# Substitutions in a minibinder against a type-4 uracil-DNA glycosylase

The target is a type-4 uracil-DNA glycosylase from Burkholderiales.

Target sequence: MTHPLLDPNRRAALQALGLPAAFVRRSLLSEAEVAALLPRLPGERPGGSQQLQARPVTPAAQRTEQATPHPSAQEKTGGRAHGAEHAERAAPPSGASAPTVAMRPPEAPVRAPLASPARLQQIATLDQAALAAFTRDCRACKLGGLRHQTVFGVGHARAQVMVVGEAPGAEEDRQGEPFVGAAGKLLDNMLRAVGLARSGDDPARTVFIANIIKCRPPGNRNPEADEIAQCEPILERQITLVRPRLLLALGRFAAQQLTGSAEPIGRLRQRLFHHQGIPVVVSYHPAYLLRTPLDKAKAWADLCFAQDQLALALQTGGAAA

Starting binder sequence: MTVEEYLEERLKEIPEEDREIYRELYAKMKAAGPEGDFRELEEEARKNFPHPEIVKFIAGQIL

Here is the predicted structure of the unmutated complex.
Amino acid sequence: MTHPLLDPNRRAALQALGLPAAFVRRSLLSEAEVAALLPRLPGERPGGSQQLQARPVTPAAQRTEQATPHPSAQEKTGGRAHGAEHAERAAPPSGASAPTVAMRPPEAPVRAPLASPARLQQIATLDQAALAAFTRDCRACKLGGLRHQTVFGVGHARAQVMVVGEAPGAEEDRQGEPFVGAAGKLLDNMLRAVGLARSGDDPARTVFIANIIKCRPPGNRNPEADEIAQCEPILERQITLVRPRLLLALGRFAAQQLTGSAEPIGRLRQRLFHHQGIPVVVSYHPAYLLRTPLDKAKAWADLCFAQDQLALALQTGGAAA
Amino acid sequence: MTVEEYLEERLKEIPEEDREIYRELYAKMKAAGPEGDFRELEEEARKNFPHPEIVKFIAGQIL
């Protein structure tokens, strides 16, 4: 007969956090986890507040989902005047506002010129240092004449988690490192929240971060199909060299390259895909989250989903999820 | 809008007597930051607080 809430030390820690002991099960928190909840800030009241023991009530569990936010921010409005938070709202079903398309009839497959066989063969022989040097000097698409410098990637050469964004912005172009602006600060918080970091010696905790294209498009426009097609072999080689056990695809273009689907992010989240046999989890790009902070809760759920999928992949010892 | 303002708007959807525990949770999670045992803290709070969707919202806003 165990009474998880009878431990005096654990009860005192929960009271200091203002959490009624009846809400916390010992089997769900270790002593260290409870201690990490304890406030060490000046003015914290030891002992907790009695008001928090006034019975938790189950509220009308409001809604869930639907009230999710939207992308376009703010520019014009009083913000959420929209009570309707519509960006996603319109995402009913299929997300596709009219589309439905599974793609058109295949007879319209105009696509960008693929990388040449010679380029593919050259890239396939490069180790990571040689690939970085090749990328630094690459001019295979028109962005090679427009960028300040390429942005190859950063992190552990054998990271278990590889984070894939879309394109360098102005700060990344200037510094030569991915995700170093405000979106990068948010990404760093997201990684730390799940025990990961952009630097360090442990491949289980240090990610590798790369974008699907390595050169900044002028004016931060979206990458074009020919630019993606020429740059794609570099990312694919990076994936082969790093051998991650999970890919985290952030944003629509990264998701499309790694999953093959053109559906909106909201339809790809919380689903598992595979690329080269490696599990892929899709979430929103941090730059979008900076404009639409209400969707950070969704990104948090996606990070937790990614941790679960990584744990499963590590248990099977393989790329299967 | 600040995170605190977003939190207050979200709290309007629940009974007033339930609101203060979320303000205290937010303050404690913000002071601890998104490090270490952040996920386990969020999961335990979400399982034990009466409005788990507010706990998930708080975790997202701390990021």
């Amino acid at each position: 007969m165990t009474h998880p809430l009878l431990d005096p030390n654990r009860r005192a820690a929960l009271q200091a956090l203002g959490l009624p002991a009846a809400f916390v099960r010992r089997s769900l928190l270790s002593e260290a986890e409870v201690a990490a909840l304890l406030p060490r800030l000046p003015g914290e009241r030891p002992g907790g507040s009695q008001q928090l023991q006034a019975r938790p009530v189950t509220p009308a569990a409001q809604r869930t989902e639907q009230a999710t936010p939207h992308p376009s921010a703010q520019e014009k409005t009083g913000g959420r005047a929209h009570g309707a938070e519509h960006a996603e709202r319109a995402a009913p079903p299929s997300g596709a506002s009219a589309p439905t398309v599974a793609m058109r009839p295949p007879e319209a497959p105009v696509r960008a010129p693929l990388a040449s066989p010679a380029r593919l063969q050259q890239i396939a022989t490069l180790d990571q240092a040689a690939l970085a040097a090749f990328t630094r000097d690459c001019r295979a698409c028109k962005l090679g004449g427009l960028r300040h410098q390429t942005v190859f990637g950063v992190g552990h050469a054998r990271a278990q988690v590889m984070v894939v964004g879309e394109a360098p912005g102005a700060e990344e172009d200037r510094q030569g490192e991915p995700f170093v602006g405000a979106a990068g600060k948010l990404l760093d918080n997201m990684l730390r929240a799940v025990g990961l970091a952009r630097s360090g010696d442990d491949p289980a905790r240090t990610v590798f971060i790369a974008n699907i294209i390595k050169c900044r498009p002028p004016g931060n426009r979206n990458p074009e199909a020919d630019e993606i097609a020429q740059c794609e072999p570099i990312l694919e080689r990076q994936i082969t060299l790093v051998r991650p056990r999970l890919l985290l695809a952030l944003g629509r273009f990264a998701a499309q390259q790694l999953t093959g689907s053109a559906e909106p992010i909201g339809r790809l989240r919380q689903r598992l895909f595979h690329h080269q046999g490696i599990p892929v989890v899709v979430s929103y790009h941090p730059a979008y989250l900076l404009r639409t902070p209400l969707d950070k809760a969704k990104a948090w759920a996606d990070l937790c989903f990614a941790q679960d999928q990584l744990a499963l992949a590590l248990q099977t010892g393989g790329a299967a999820a | 809008m600040t995170v605190e303002e977003y939190l207050e708007e979200r709290l309007k959807e629940i009974p007033e007597e339930d609101r203060e525990i979320y303000r205290e949770l937010y303050a404690k999670m913000k002071a601890a930051g998104p490090e270490g045992d952040f996920r386990e803290l969020e999961e335990e709070a979400r399982k034990n607080f009466p409005h788990p969707e507010i706990v998930k919202f708080i975790a997202g806003q701390i990021l």

Every structure and binding outcome here comes from prediction rather than measurement.

## Trial 1

Changing binder Glu44 to Ile, Asn48 to Trp and Gly60 to Asp leaves the predicted hold far looser than that of the starting design, which remains the reference. Originally, Asn48 rests against target Val24, and Gly60, in helix 4, grazes target Lys296, Ala297 and Trp300. Aspartate may fit poorly there, but the variant cannot be placed reliably.

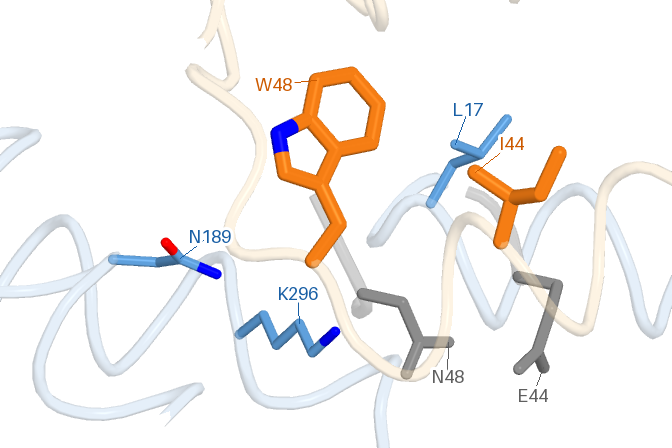
Asn48 to Trp and Glu44 to Ile, with the old binder overlaid on the new pose, showing old side chains in gray, new ones in orange and target Leu17, Asn189 and Lys296 in blue. These views use one predicted model apiece and draw its polar contacts as dashes; the text goes by what most predictions agree on, which may be fewer bonds.

## Trial 2

Introducing Asp37 to Ile, Leu41 to Phe and Gln61 to Asp into the binder greatly decreases its predicted affinity, so the reference stands. Only Gln61 had a steady contact, a hydrogen bond to the backbone of target Pro293. Aspartate lacks glutamine's hydrogen-bond donor, although the uncertain pose leaves the cause open.

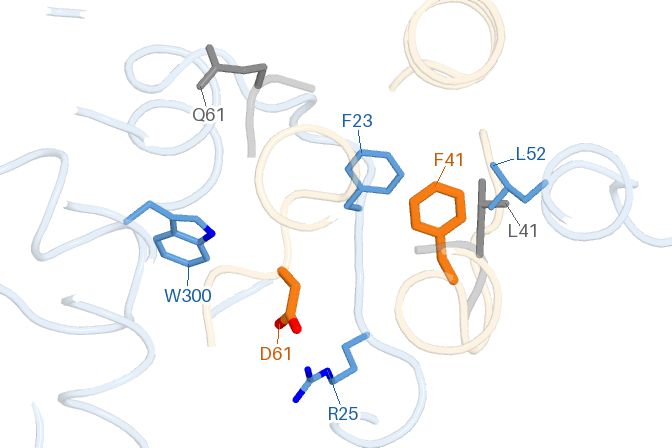
Leu41 to Phe and Gln61 to Asp, overlaid, with target Phe23, Arg25, Leu52 and Trp300.

## Trial 3

The substitution here is Glu53 to Gln, in binder helix 4: predicted binding worsens, and it is dropped. Glu53 has no lasting target contact and the variant has no dependable pose, so contacts do not explain the loss.

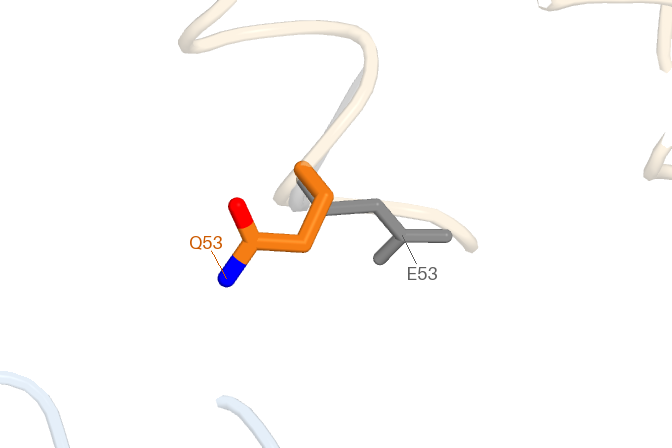
Glu53 to Gln, with the old binder overlaid on the new pose.

## Trial 4

Changing binder Leu41 to Phe, Pro50 to Val and Ala59 to Met leaves the modelled hold much looser, and none is kept. Only Ala59 had a steady partner, target Trp300. Methionine might disturb that contact, or losing proline might relax the loop before helix 4; no trustworthy pose is available to decide.

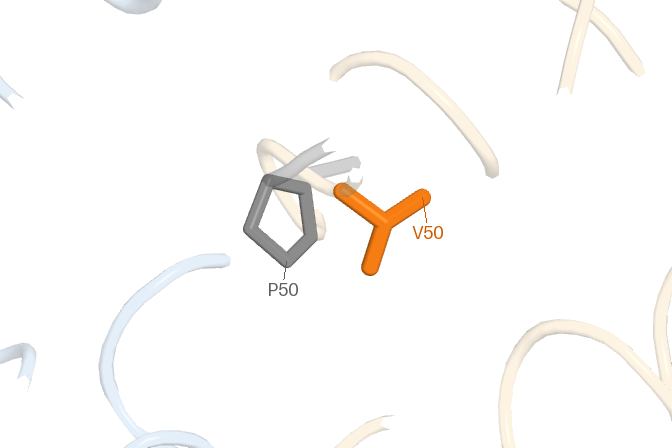
Pro50 to Val, with the old binder overlaid on the new pose.

## Trial 5

Introducing Asp37 to Leu, Phe38 to Tyr, Glu40 to Arg and Glu44 to Asp decreases the binder's computed affinity, leaving the reference unchanged. Phe38, in helix 3, lies against target Ala193 and Trp300, where an added hydroxyl could be costly to bury. However, the new pose is uncertain and the other substitutions may contribute.

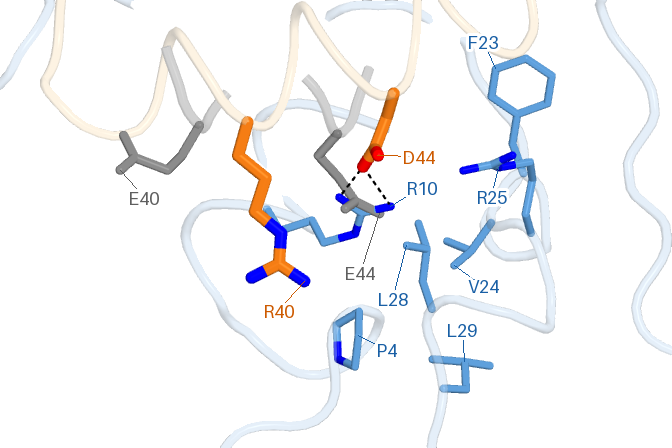
Glu44 to Asp and Glu40 to Arg, with target residues including Arg10, Phe23, Arg25 and Leu29.

## Trial 6

This trial combines binder Ile21 to Gln, Lys28 to Ile, Glu35 to Asp and Lys56 to His: predicted binding improves, giving a new reference.

As the pose shifts, position 28 in helix 2 trades contacts with target Ala16 and Leu17 for nonpolar packing against target Leu5, Leu14 and Leu19. Where Lys56 only brushed the surface, His56 hydrogen-bonds to the backbone of target Ala297 and sits against target Ala297, Trp300 and Ala301. Binder Glu42 also gains a hydrogen bond to that tryptophan, while Gln21 and Asp35 make only marginal contact. Replacing lysines beside nonpolar surfaces plausibly helps, though no substitution is isolated.

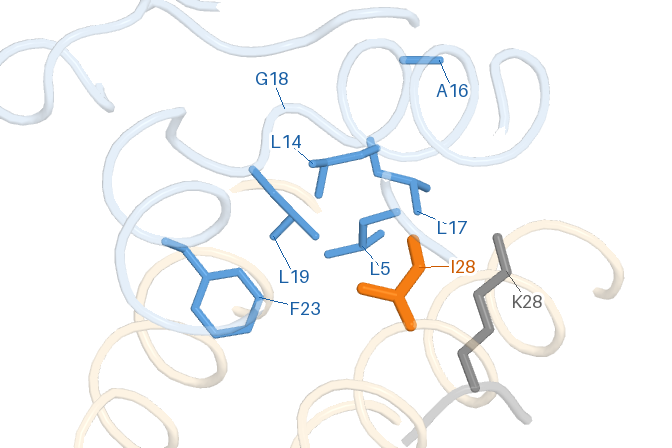
Lys28 to Ile, with target residues including Leu5, Leu14, Leu17 and Leu19.

## Trial 7

Changing binder Phe49 to Leu and Gly60 to Ala leaves the predicted hold tighter, and both are carried forward. In a shifted pose, glancing contacts become firm: Leu49 meets target Leu17, and Ala60 meets target Lys296, Ala297 and Trp300. Alanine's methyl may fill a small gap and steady helix 4, but either substitution could account for the gain.

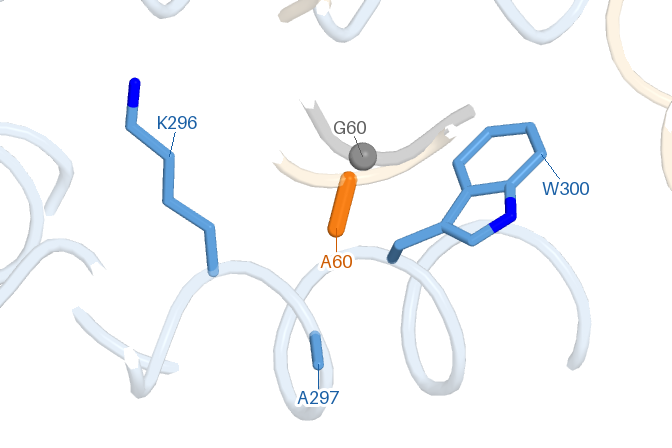
Gly60 to Ala, with target Lys296, Ala297 and Trp300.

## Trial 8

Introducing Ala32 to Trp and Ile54 to Asn sharply decreases the binder's expected affinity, and both are discarded. Ala32 only skims target Leu5, and Ile54 has no steady target partner. The variant's placement is unresolved; crowding by tryptophan or weaker packing within the binder are possible causes.

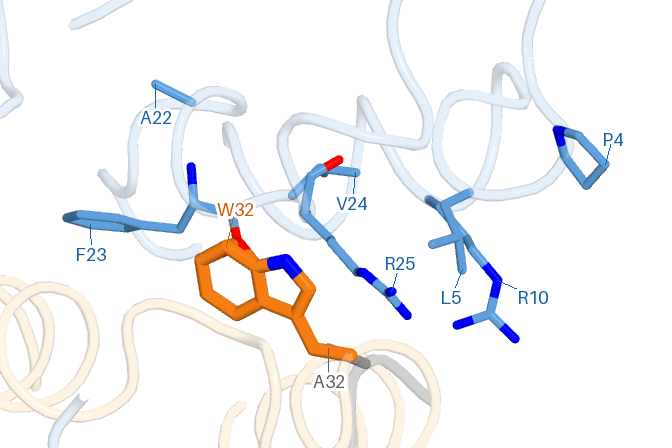
Ala32 to Trp, with target residues including Pro4, Leu5, Arg10 and Phe23.

## Trial 9

The sole substitution is Arg46 to Lys, in binder helix 3: computed binding improves, and the variant becomes the reference. Neither side chain steadily contacts the target, so the effect seems indirect. The pose shifts, binder Asp37 gains a salt bridge with target Arg25, and binder Ile28 loses contact with target Arg10.

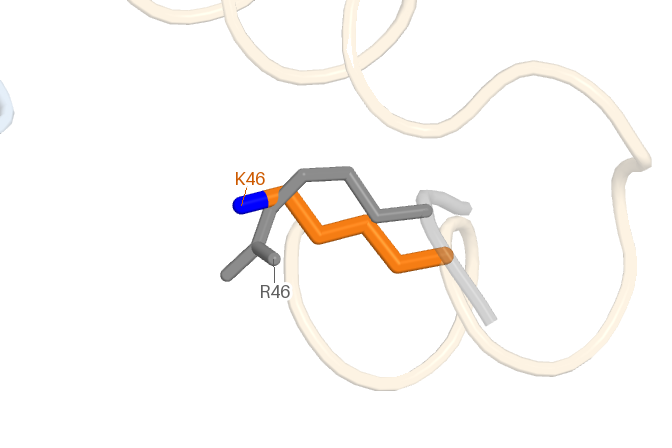
Arg46 to Lys in the binder.

## Trial 10

Changing binder Leu25 to Met and Ala60 to Glu leaves the predicted hold far looser, with no reliable pose, so the reference stays. Leu25 had rested on target Leu17, and Ala60 on target Lys296, Ala297 and Trp300. As in trial 1, a larger, acidic residue may not fit at position 60 despite the nearby lysine, though neither trial tests this alone.

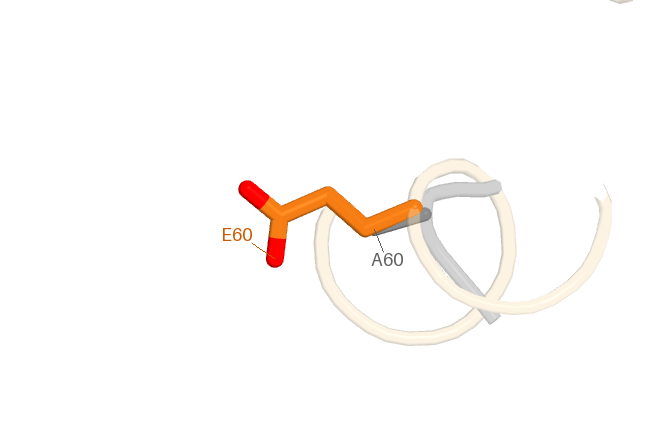
Ala60 to Glu, with the old binder overlaid on the new pose.

## Trial 11

Reverting binder Asp35 to Glu and His56 to Lys greatly decreases predicted affinity, and neither reversion is kept. In the reference, loop residue Asp35 now forms salt bridges with target Arg25 and Arg192, while His56 retains its hydrogen bond and packing around target Ala297. The variant has no convincing pose, suggesting that at least one site needs a particular shape that the longer replacement lacks.

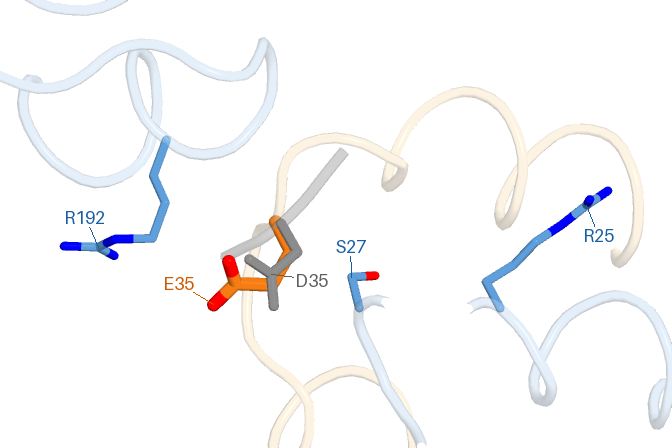
Asp35 to Glu, with target Arg25, Ser27 and Arg192.

## Trial 12

This trial pairs Leu41 to Lys with Glu42 to Asn in binder helix 3: modelled binding improves, and both enter the reference. Leu41 only grazed the target, whereas Lys41 lies against target Leu17, presumably through its aliphatic stem. Asn42 preserves the hydrogen bond to target Trp300 without glutamate's packing. The pose also shifts, moving binder Leu25 from target Leu17 to Phe23, so the benefit may be distributed.

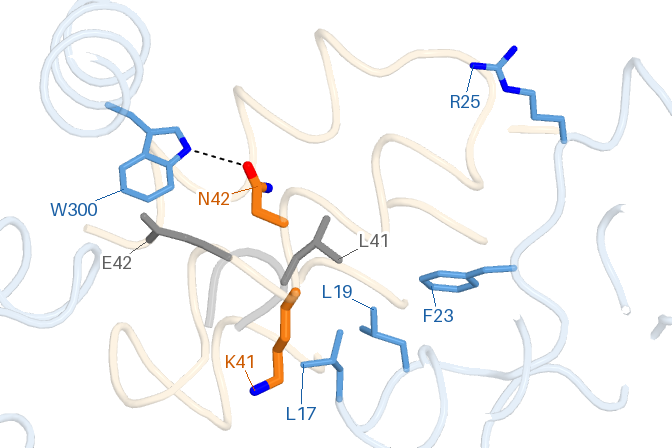
Leu41 to Lys and Glu42 to Asn, with target Leu17, Leu19, Phe23, Arg25 and Trp300.

## Trial 13

Changing binder Ala59 to Phe leaves the predicted hold about as it was, and the reference keeps alanine. The ring only brushes target Trp300, against which alanine had packed. The binder shifts, gaining packing between its Asn42 and that tryptophan while losing contacts elsewhere. Bulk thus appears tolerated here, and is unlikely by itself to explain trial 4.

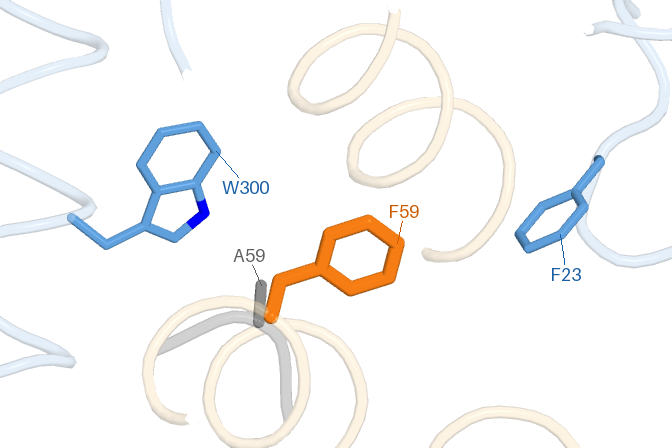
Ala59 to Phe, overlaid, with target Phe23 and Trp300.

## Trial 14

Introducing Glu24 to Lys, Leu25 to Met, Arg39 to Pro and Asn42 to Tyr steeply decreases the binder's computed affinity, and all are dropped. Arg39 had lain against target Trp300 and Cys304, with a hydrogen bond to target Gln307 and a salt bridge to target Asp308. Proline cannot reproduce this network and may distort helix 3, while Tyr42 may forfeit the hydrogen bond to the tryptophan. Without a dependable pose, both explanations remain tentative.

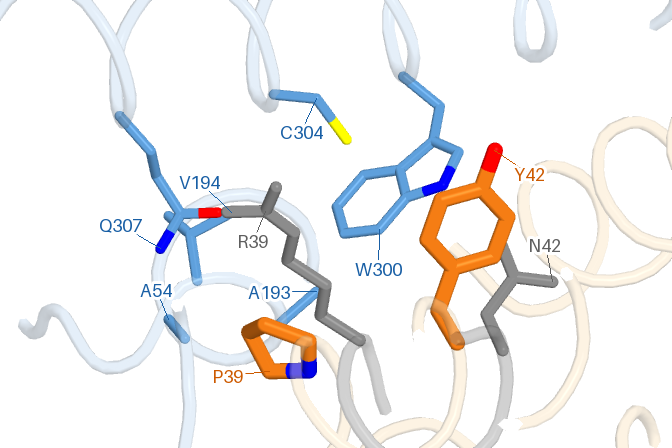
Arg39 to Pro and Asn42 to Tyr, overlaid, with target residues including Trp300, Cys304 and Gln307.

## Trial 15

The substitutions here are binder Val3 to Ala, Ile28 to Tyr and Gln61 to Met: predicted binding improves, and all are retained. Ile28 had rested on target Pro20. In the shifted pose, Tyr28 spreads across target Gly18, Leu19, Pro20, Phe23 and Leu41 and hydrogen-bonds to the Gly18 backbone. Position 3 has no steady contact, and Met61 gives up the hydrogen bond to target Pro293, so tyrosine is the likeliest contributor, although it is not tested alone.

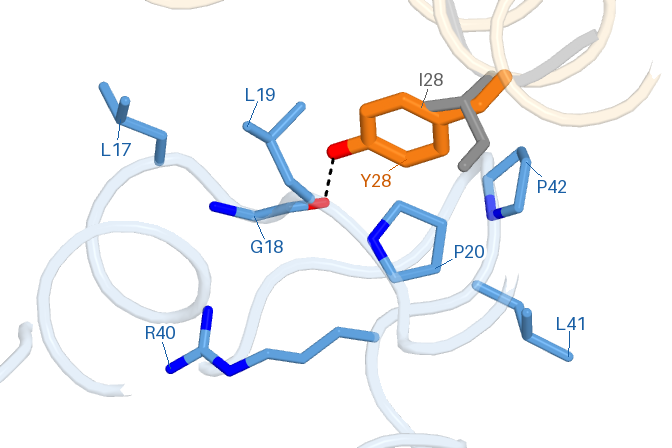
Ile28 to Tyr, with target residues including Gly18, Leu19, Pro20 and Leu41.

## What the predictions favor

The best design is that of trial 15, which has a confidently modelled interface and is predicted to bind far better than the start.

Final binder sequence: MTAEEYLEERLKEIPEEDREQYRELYAYMKAAGPDGDFREKNEEAKKNLPHPEIVHFIAAMIL

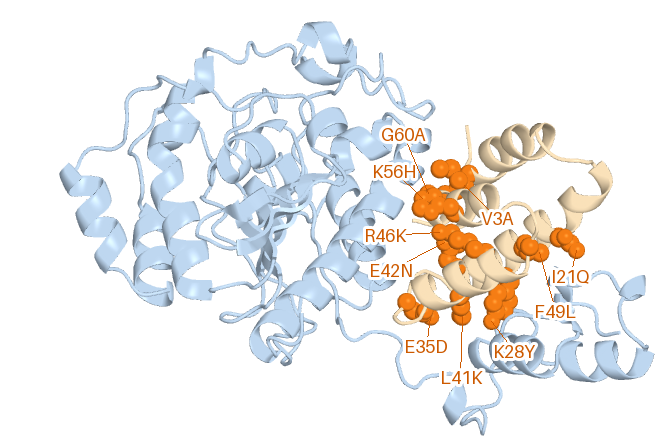
The final complex, with the target pale blue, the binder pale orange and side chains that differ from the start as orange spheres.

The predictions favor a binder that surrounds target Trp300, with nonpolar packing from Phe38, Ala59 and Leu63, a hydrogen-bonding side chain at 42, and Arg39 reaching on to target Gln307 and Asp308. Nearby, they favor histidine at binder position 56 and alanine at 60, while the aromatic Tyr6 and Phe57 cover target Leu294.

Against the target's largely nonpolar stretch from Leu17 to Phe23, they favor tyrosine at binder position 28, supported by packing from Glu40, Lys41 and Glu44. Binder Asp35 and Lys46 also accompany predicted gains, the latter apparently indirectly.

The predictions argue against acidic residues at binder position 60, proline at 39, tryptophan at 32 and glutamine at 53. Only the last is tested alone, so the other cautions are inferred from combined substitutions.